# Designing a minibinder against a DUF4347 domain

How does a small helical protein hold on to a surface that mixes nonpolar side chains, exposed backbone and scattered charges? Nonpolar groups gain from being covered, while polar groups need new partners if they lose their water. Our target, a DUF4347 domain-containing protein from Acetobacteraceae, poses this problem across a site made of strand, helix and loop. All structures and binding outcomes here are computed predictions, not measurements.

Target sequence: MQNAAETSRQLLVLDPRLEGWAKLLVDVEPDVAVLVLDPARDGLTQVADVAQEFGDLTAIHIAGHGTPGRLRLGSIMLDAETLPSRADELAQLGAGLAAGGALLLWGADIGQGALGARFIAALSRAVGRDVAAAADRTGPAKLGGSWNLDMVSGRVDAHPFNAVRARTLEAHPVLLSAR

Starting binder, 64 residues: MTKEEFKEKLKEYAVYFENMPESKKFTYKNILKYVSDHSDEISLEEAIEALELILKQYKKEKEK

Predicted structure:
């Protein structure tokens, strides 16, 4: 509708190993800051530090690699078993989100099945905010994917189209890779 | 593209940097840092494409 208020801010985190990552920048909304991860370093640290620097984010979107119940974030992998050892940094990441803000994972089928559901629930508890991920392939409908993040830990009103216009995301040339 | 061509492109973009919104300034700096840290590992063309998209988006928004 309008963007007269600049009080809402979003963070879009991009894994530069994703095919076509630069094309995701077409029509990024004005209130979105983009972080391109250094894939050789710990990605949770990178995201948590930036989230803390911004604060009061309405959404953090992570476009990256994953499989059911697993998220690659820079040089590390997160899953339900590794989250407890990273509790402080996960809390730091979540504190960067405003109340009602959400973490959105644009990664393949991270939310698929029992493994996905358990991971999303555990991640939500660790960050203290609601989390959404896809239960199936993430990407343009014409390629057999979807941008709807249908595995959620609670209520997530944010959507990938809030960060990048739908026309750009639906025109993306590839599905976001599971690997 | 050569490193010299890339540097000339960066000079063109610097003209607009100070007037960018803070979200765009953050994005621009972050992409430049990524390029600097990985210059031996990536094509400079991809980095230029990303920076051009940011500038194009900024100009489009300013015209509204």
């Amino acid at each position: 509708m309008q963007n007269a208020a600049e009080t809402s801010r979003q963070l879009l985190v991009l894994d530069p190993r994703l095919e076509g990552w630069a094309k995701l920048l077409v029509d990024v909304e004005p209130d979105v800051a983009v972080l391109v991860l250094d894939p050789a370093r710990d990605g949770l640290t990178q995201v948590a530090d930036v989230a803390q620097e911004f604060g009061d984010l309405t959404a953090i979107h992570i476009a990256g690699h994953g499989t059911p119940g697993r998220l690659r974030l820079g040089s590390i992998m997160l899953d339900a078993e590794t989250l407890p050892s990273r509790a402080d940094e996960l809390a730091q990441l979540g504190a960067g989100l405003a109340a009602g803000g959400a973490l959105l994972l644009w990664g393949a089928d991270i939310g698929q099945g029992a493994l996905g559901a358990r991971f999303i629930a555990a991640l939500s508890r660790a960050v203290g905010r609601d989390v959404a991920a896809a239960a199936d392939r993430t990407g343009p409908a014409k390629l057999g994917g979807s941008w709807n993040l249908d595995m959620v830990s609670g209520r997530v009103d944010a959507h990938p189209f809030n960060a990048v216009r739908a026309r750009t995301l639906e025109a993306h040339p590839v599905l976001l890779s599971a690997r | 593209m050569t490193k010299e061509e890339f540097k000339e492109k960066l000079k063109e973009y610097a003209v607009y940097f100070e007037n960018m919104p803070e979200s765009k300034k953050f994005t621009y700096k972050n992409i430049l840092k990524y390029v600097s840290d990985h210059s031996d590992e990536i094509s400079l063309e991809e980095a230029i494409e990303a920076l051009e998209l940011i500038l194009k988006q900024y100009k489009k928004e300013k015209e509204k």

In the starting model, the binder's second helix lies along the target strand V32 to V36, and its third helix meets the target's W21 to D27. Each step makes one mutation in the running best and compares the variant with it. We begin with the starting binder as the running best.

## Step 1: F26Q

Binder F26, in the second helix, rests against target A33, V34, L35, V50 and F54. With F26Q in place, the binder is predicted to bind worse, and we keep phenylalanine.

The variant cannot be placed on the target with confidence, so we reason from the old contacts. A polar amide is probably a poor substitute for a large ring among five nonpolar neighbors.

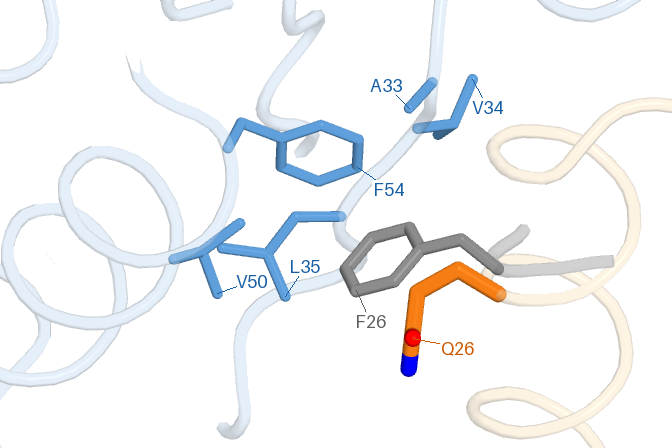
F26Q laid onto the earlier pose near target A33, V34, L35, V50 and F54, with the old side chain gray, the new one orange and target residues blue. Throughout, dashed lines are the polar contacts of just the one model drawn; a bond that most other predictions lack is treated as absent in the text.

## Step 2: H38R

Binder H38 sits in a loop and hydrogen-bonds to target D38. Incorporating H38R is expected to leave affinity about the same, so histidine stays.

Arginine lies against D38 and forms a salt bridge with it. Exchanging one polar interaction for another may gain little where water competes for both.

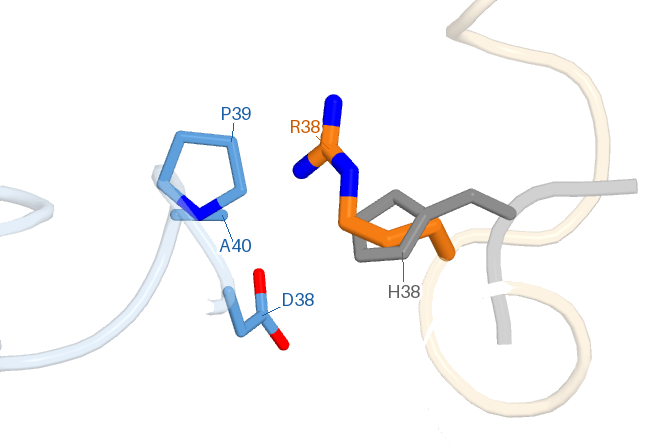
H38R beside target D38, P39 and A40.

## Step 3: F6L

Binder F6, in the first helix, has no lasting contact with the target. Within the binder, the F6L change makes little difference to predicted affinity and is not carried forward.

Leucine also stays clear of the target, and probably fills the same nonpolar role adequately. Elsewhere, binder Q57 loses its hydrogen bond to the backbone of target V28, at no evident cost.

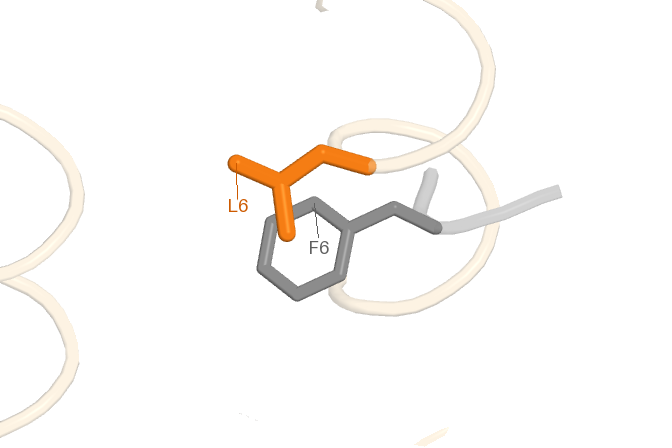
F6L, with no target residue close enough to be drawn.

## Step 4: E46F

Binder E46, in the third helix, only grazes target W21 and A22. If E46F is introduced, modelled binding weakens, and we retain glutamate.

No reliable pose emerges. A nearby tryptophan might seem to invite an aromatic partner, but this position may lack room for a ring or may prefer a polar group.

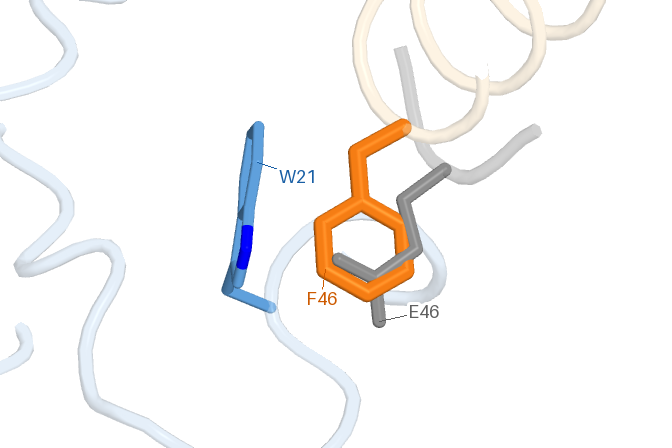
E46F beside target W21.

## Step 5: L53I

Binder L53, also in the third helix, touches target V26. With L53I in place, the binder is predicted to bind better, and this becomes the running best.

Isoleucine reaches target L25 as well as V26. The two side chains are isomers, so the gain probably comes from shape: branching nearer the backbone seems to suit this nonpolar patch.

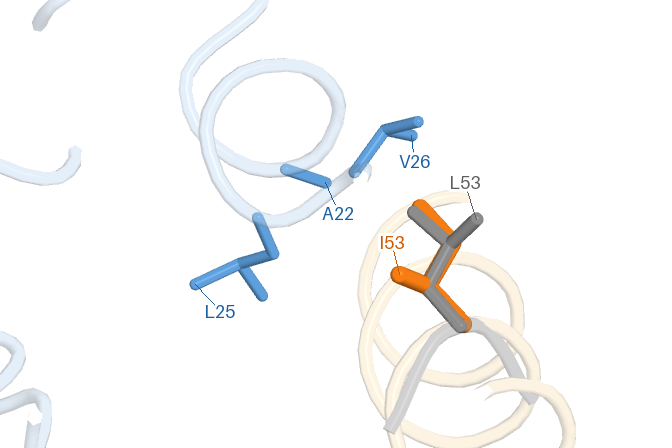
L53I beside target A22, L25 and V26.

## Step 6: S23Y

Binder S23, at the start of the second helix, hydrogen-bonds to the backbone of target P30 and touches A33. Incorporating S23Y reduces computed affinity, so we set it aside.

Tyrosine keeps the hydrogen bond and leans on P30, but loses A33. Its bulk may prevent this end of the helix from settling against the strand.

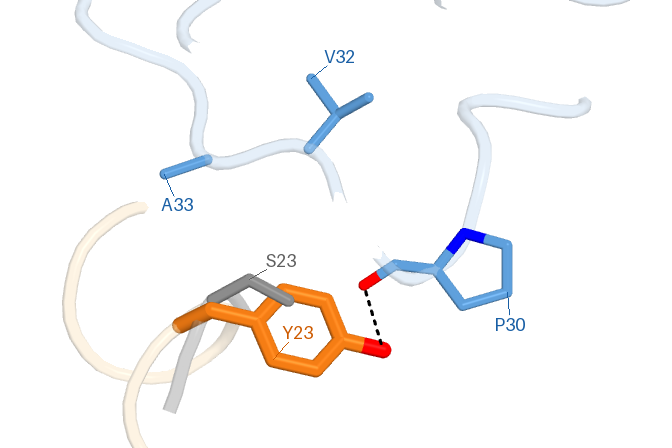
S23Y beside target P30, V32 and A33.

## Step 7: E49R

Binder E49, in the third helix, touches target A22 and forms a salt bridge with K23. Within the binder, the E49R change decreases predicted affinity, and glutamate stays.

Arginine makes no sustained contact with the target, although binder E46 gains a hydrogen bond to the backbone of target A22. A likely explanation is that the new positive charge is repelled by K23.

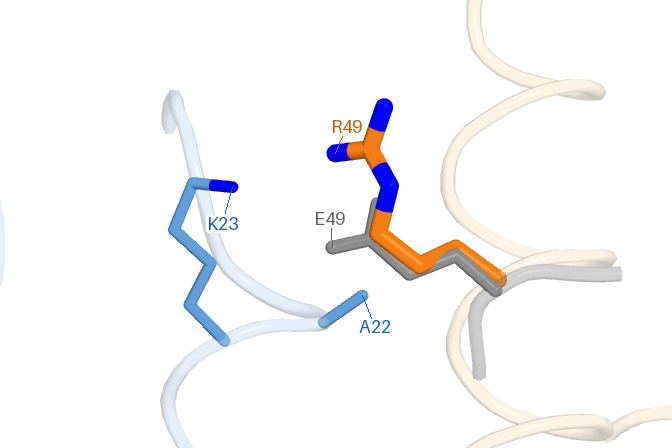
E49R beside target A22 and K23.

## Step 8: Y34L

Binder Y34, in the second helix, lies against target P16 and V36. If Y34L is introduced, binding is expected to improve, and the running best now carries L53I and Y34L.

Leucine keeps V36 and trades P16 for target D38, while binder F26 loses touch with target A33. These contacts do not explain the gain well. Perhaps the smaller side chain lets the helix seat more comfortably.

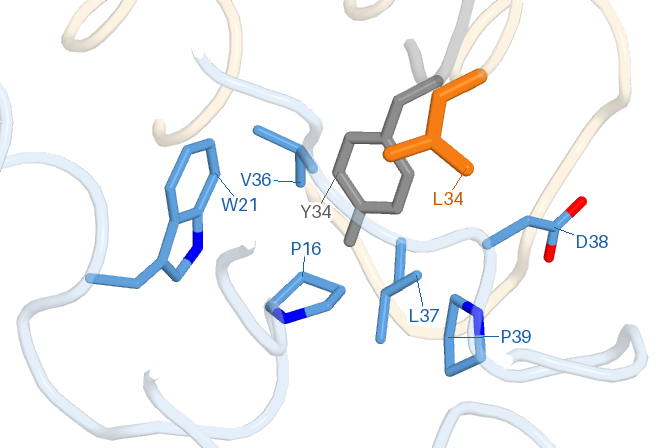
Y34L among target P16, W21, V36, L37, D38 and P39.

## Step 9: E22R

Binder E22, in the loop before the second helix, has no consistent partner on the target. With E22R in place, the binder is predicted to bind about as well, so the running best stands.

Arginine reaches target F54, but a flexible side chain at the rim may pay for such a contact in lost freedom.

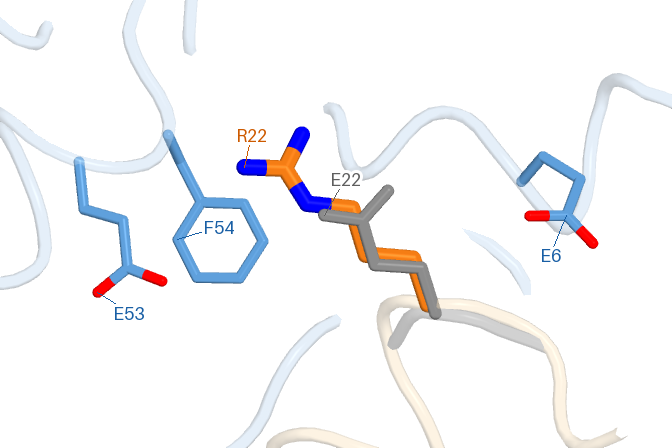
E22R near target E6, E53 and F54.

## Step 10: E49F

We return to binder E49, which touches target A22 and pairs with K23. Incorporating E49F reduces modelled affinity, and the mutation is dropped.

Phenylalanine contacts both residues without a salt bridge, and binder N30 loses contact with target L35. The rigid ring may fit awkwardly enough to disturb the neighboring helix.

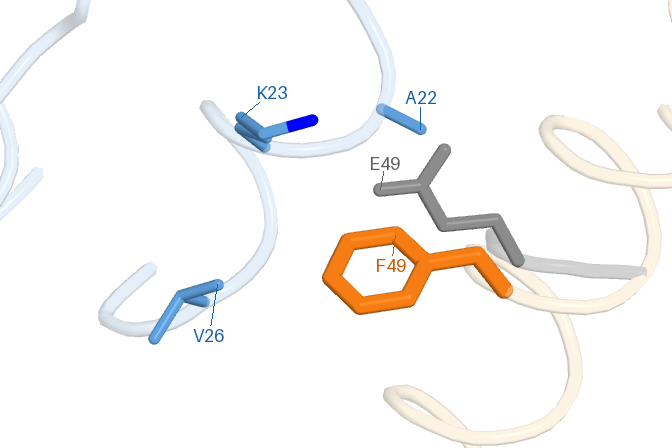
E49F beside target A22, K23 and V26.

## Step 11: S23P

Binder S23 still hydrogen-bonds to the backbone of target P30 and touches A33. Within the binder, the S23P change increases predicted affinity, and it joins L53I and Y34L in the running best.

Proline gives up the hydrogen bond and nestles against target V32 and A33. Along the same helix, binder F26 regains target A33, binder N30 adds a hydrogen bond to the backbone of target V34, and binder I31 meets target V36. Proline is well suited to the start of a helix, and its compact ring probably helps align this one with the strand.

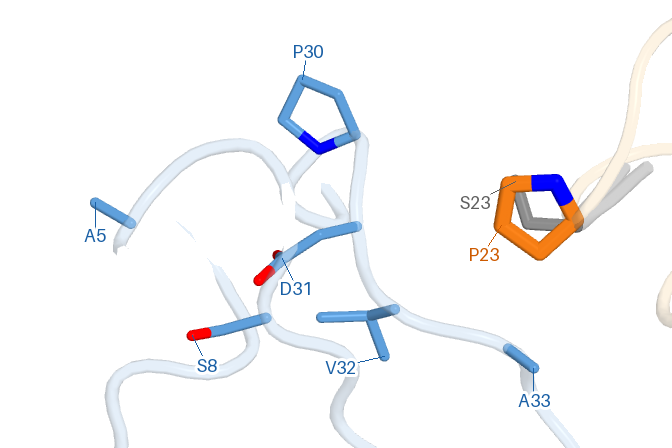
S23P near target A5, S8, P30, D31, V32 and A33.

## Step 12: E49M

In the new running best, binder E49 retains its contact with target A22 and its salt bridge to K23. If E49M is introduced, computed binding stays about the same, so we keep glutamate.

Methionine lies along A22 and K23, while binder E46 gains contact with target A22 and a hydrogen bond to its backbone. The salt bridge appears dispensable, perhaps because these contacts compensate.

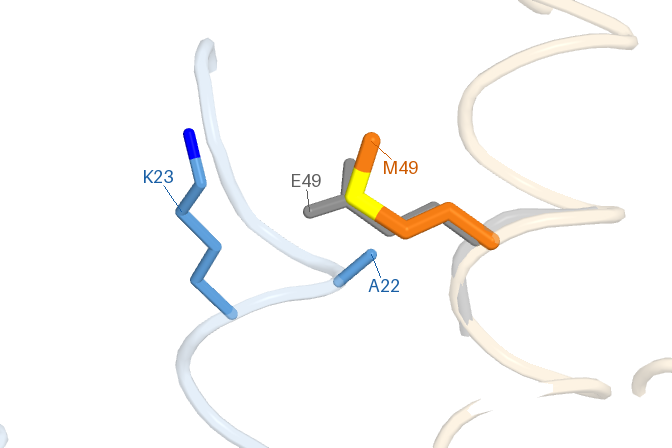
E49M beside target A22 and K23.

## Step 13: P21S

Binder P21, in the loop leading into the second helix, makes no persistent contact with the target. With P21S in place, the binder is predicted to bind far worse, and proline stays.

The variant has no dependable pose, and lost contacts cannot account for that. Proline restricts the backbone, so it may hold the loop in a shape that positions the binding helix.

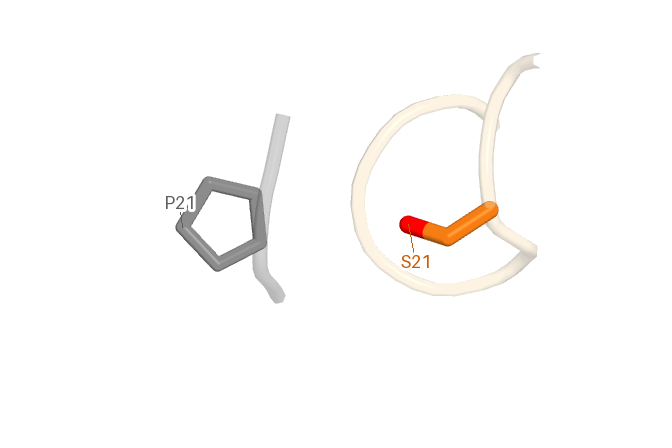
P21S laid onto the earlier pose, with no target residue close enough to be drawn.

## Step 14: E49L

Again we start from binder E49, next to target A22 and paired with K23. Incorporating E49L is not expected to alter affinity appreciably, and the running best is unchanged.

Leucine touches only A22. Binder E46 gains contact with target A22 and shifts a backbone hydrogen bond there from G20, while binder E22 meets target N3. As with methionine, a neutral, nonaromatic side chain seems acceptable here.

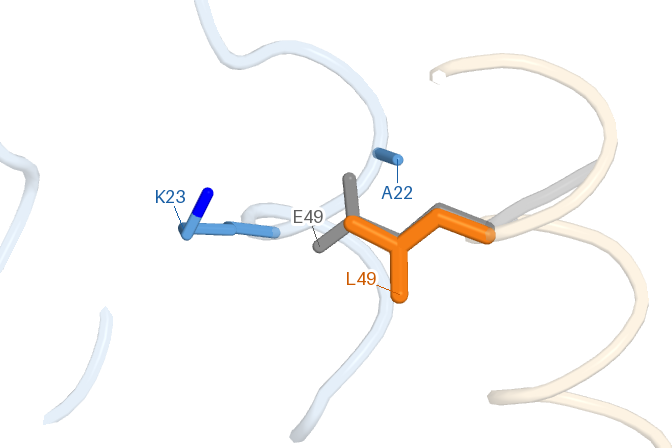
E49L beside target A22 and K23.

## Step 15: A50V

Binder A50, in the third helix, sits against target W21 and A22. Within the binder, the A50V change sharply decreases predicted affinity, so we keep alanine.

The model finds no convincing placement for the variant. Alanine probably fills the available space already, and two extra methyl groups would push the helix away.

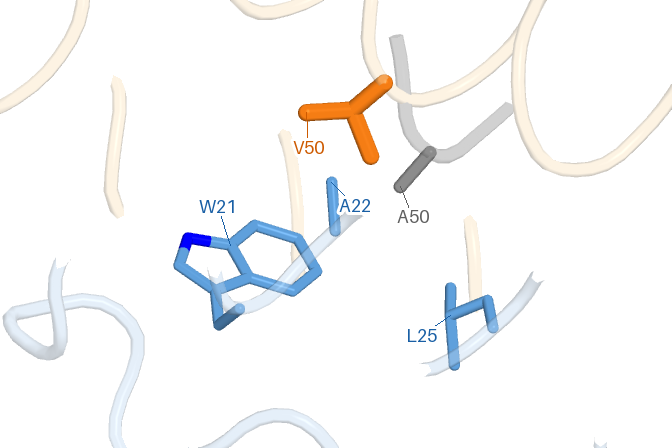
A50V laid onto the earlier pose beside target W21, A22 and L25.

## Step 16: E63A

Binder E63, near the end of the third helix, does not steadily engage the target. If E63A is introduced, modelled binding stays about the same, and we do not adopt it.

Alanine finds no partner either, which suggests that this position lies outside the interface.

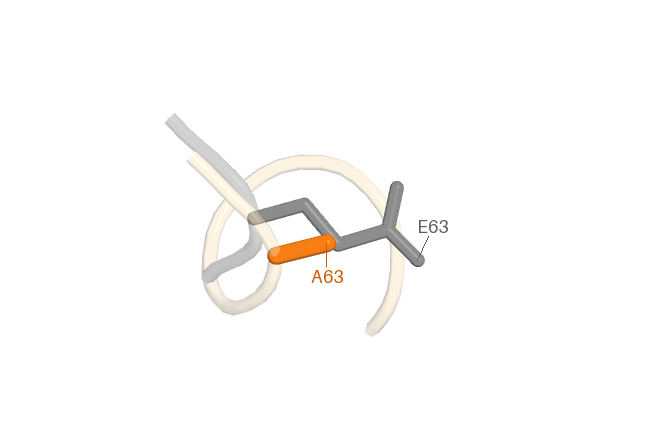
E63A, with no target residue close enough to be drawn.

## Step 17: E46D

In the running best, binder E46 now lies against target G20 and W21 and hydrogen-bonds to the backbone of both. With E46D in place, the binder is predicted to bind about equally well, and glutamate stays.

Aspartate touches W21 but makes neither hydrogen bond. Binder N30 also loses its bond to the backbone of target V34, and binder A47 loses target W21. The contacts do not explain why these losses cost so little, but a shorter acid appears tolerable where a ring was not.

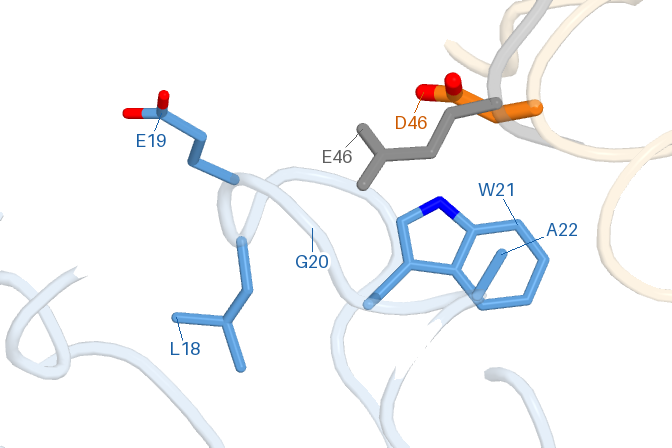
E46D near target L18, E19, G20, W21 and A22.

## The resulting design

The best design overall combines L53I, Y34L and S23P. It is predicted to bind far better than the starting binder, and its modelled interface is confident.

Final sequence: MTKEEFKEKLKEYAVYFENMPEPKKFTYKNILKLVSDHSDEISLEEAIEALEIILKQYKKEKEK

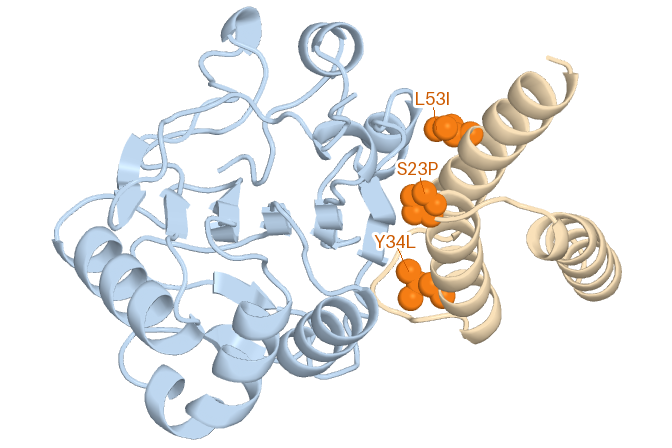
The whole final complex, with the target pale blue, the binder pale orange and the side chains that differ from the start as orange spheres.

## What this target wants from a binder

Along the target strand, the predictions favor a large nonpolar side chain at binder position 26, where phenylalanine covers target A33, V34, L35, V50 and F54. Binder T27 and N30 supply hydrogen bonds to the strand's backbone. At either end of this stretch, proline is favored at binder position 23, against target V32 and A33, and leucine over tyrosine at 34, against target V36.

On the target helix, they favor a small alanine at binder position 50, against target W21 and A22, and isoleucine at 53, against target L25 and V26. Binder position 46 accepts either acid, and 49 accepts glutamate, methionine or leucine. Individual salt bridges seem to matter less than fit.

The predictions argue against glutamine at binder position 26, aromatic rings at 23, 46 and 49, a positive charge facing target K23, and added bulk at 50. They also favor keeping binder P21, which appears to support the interface without steadily touching the target.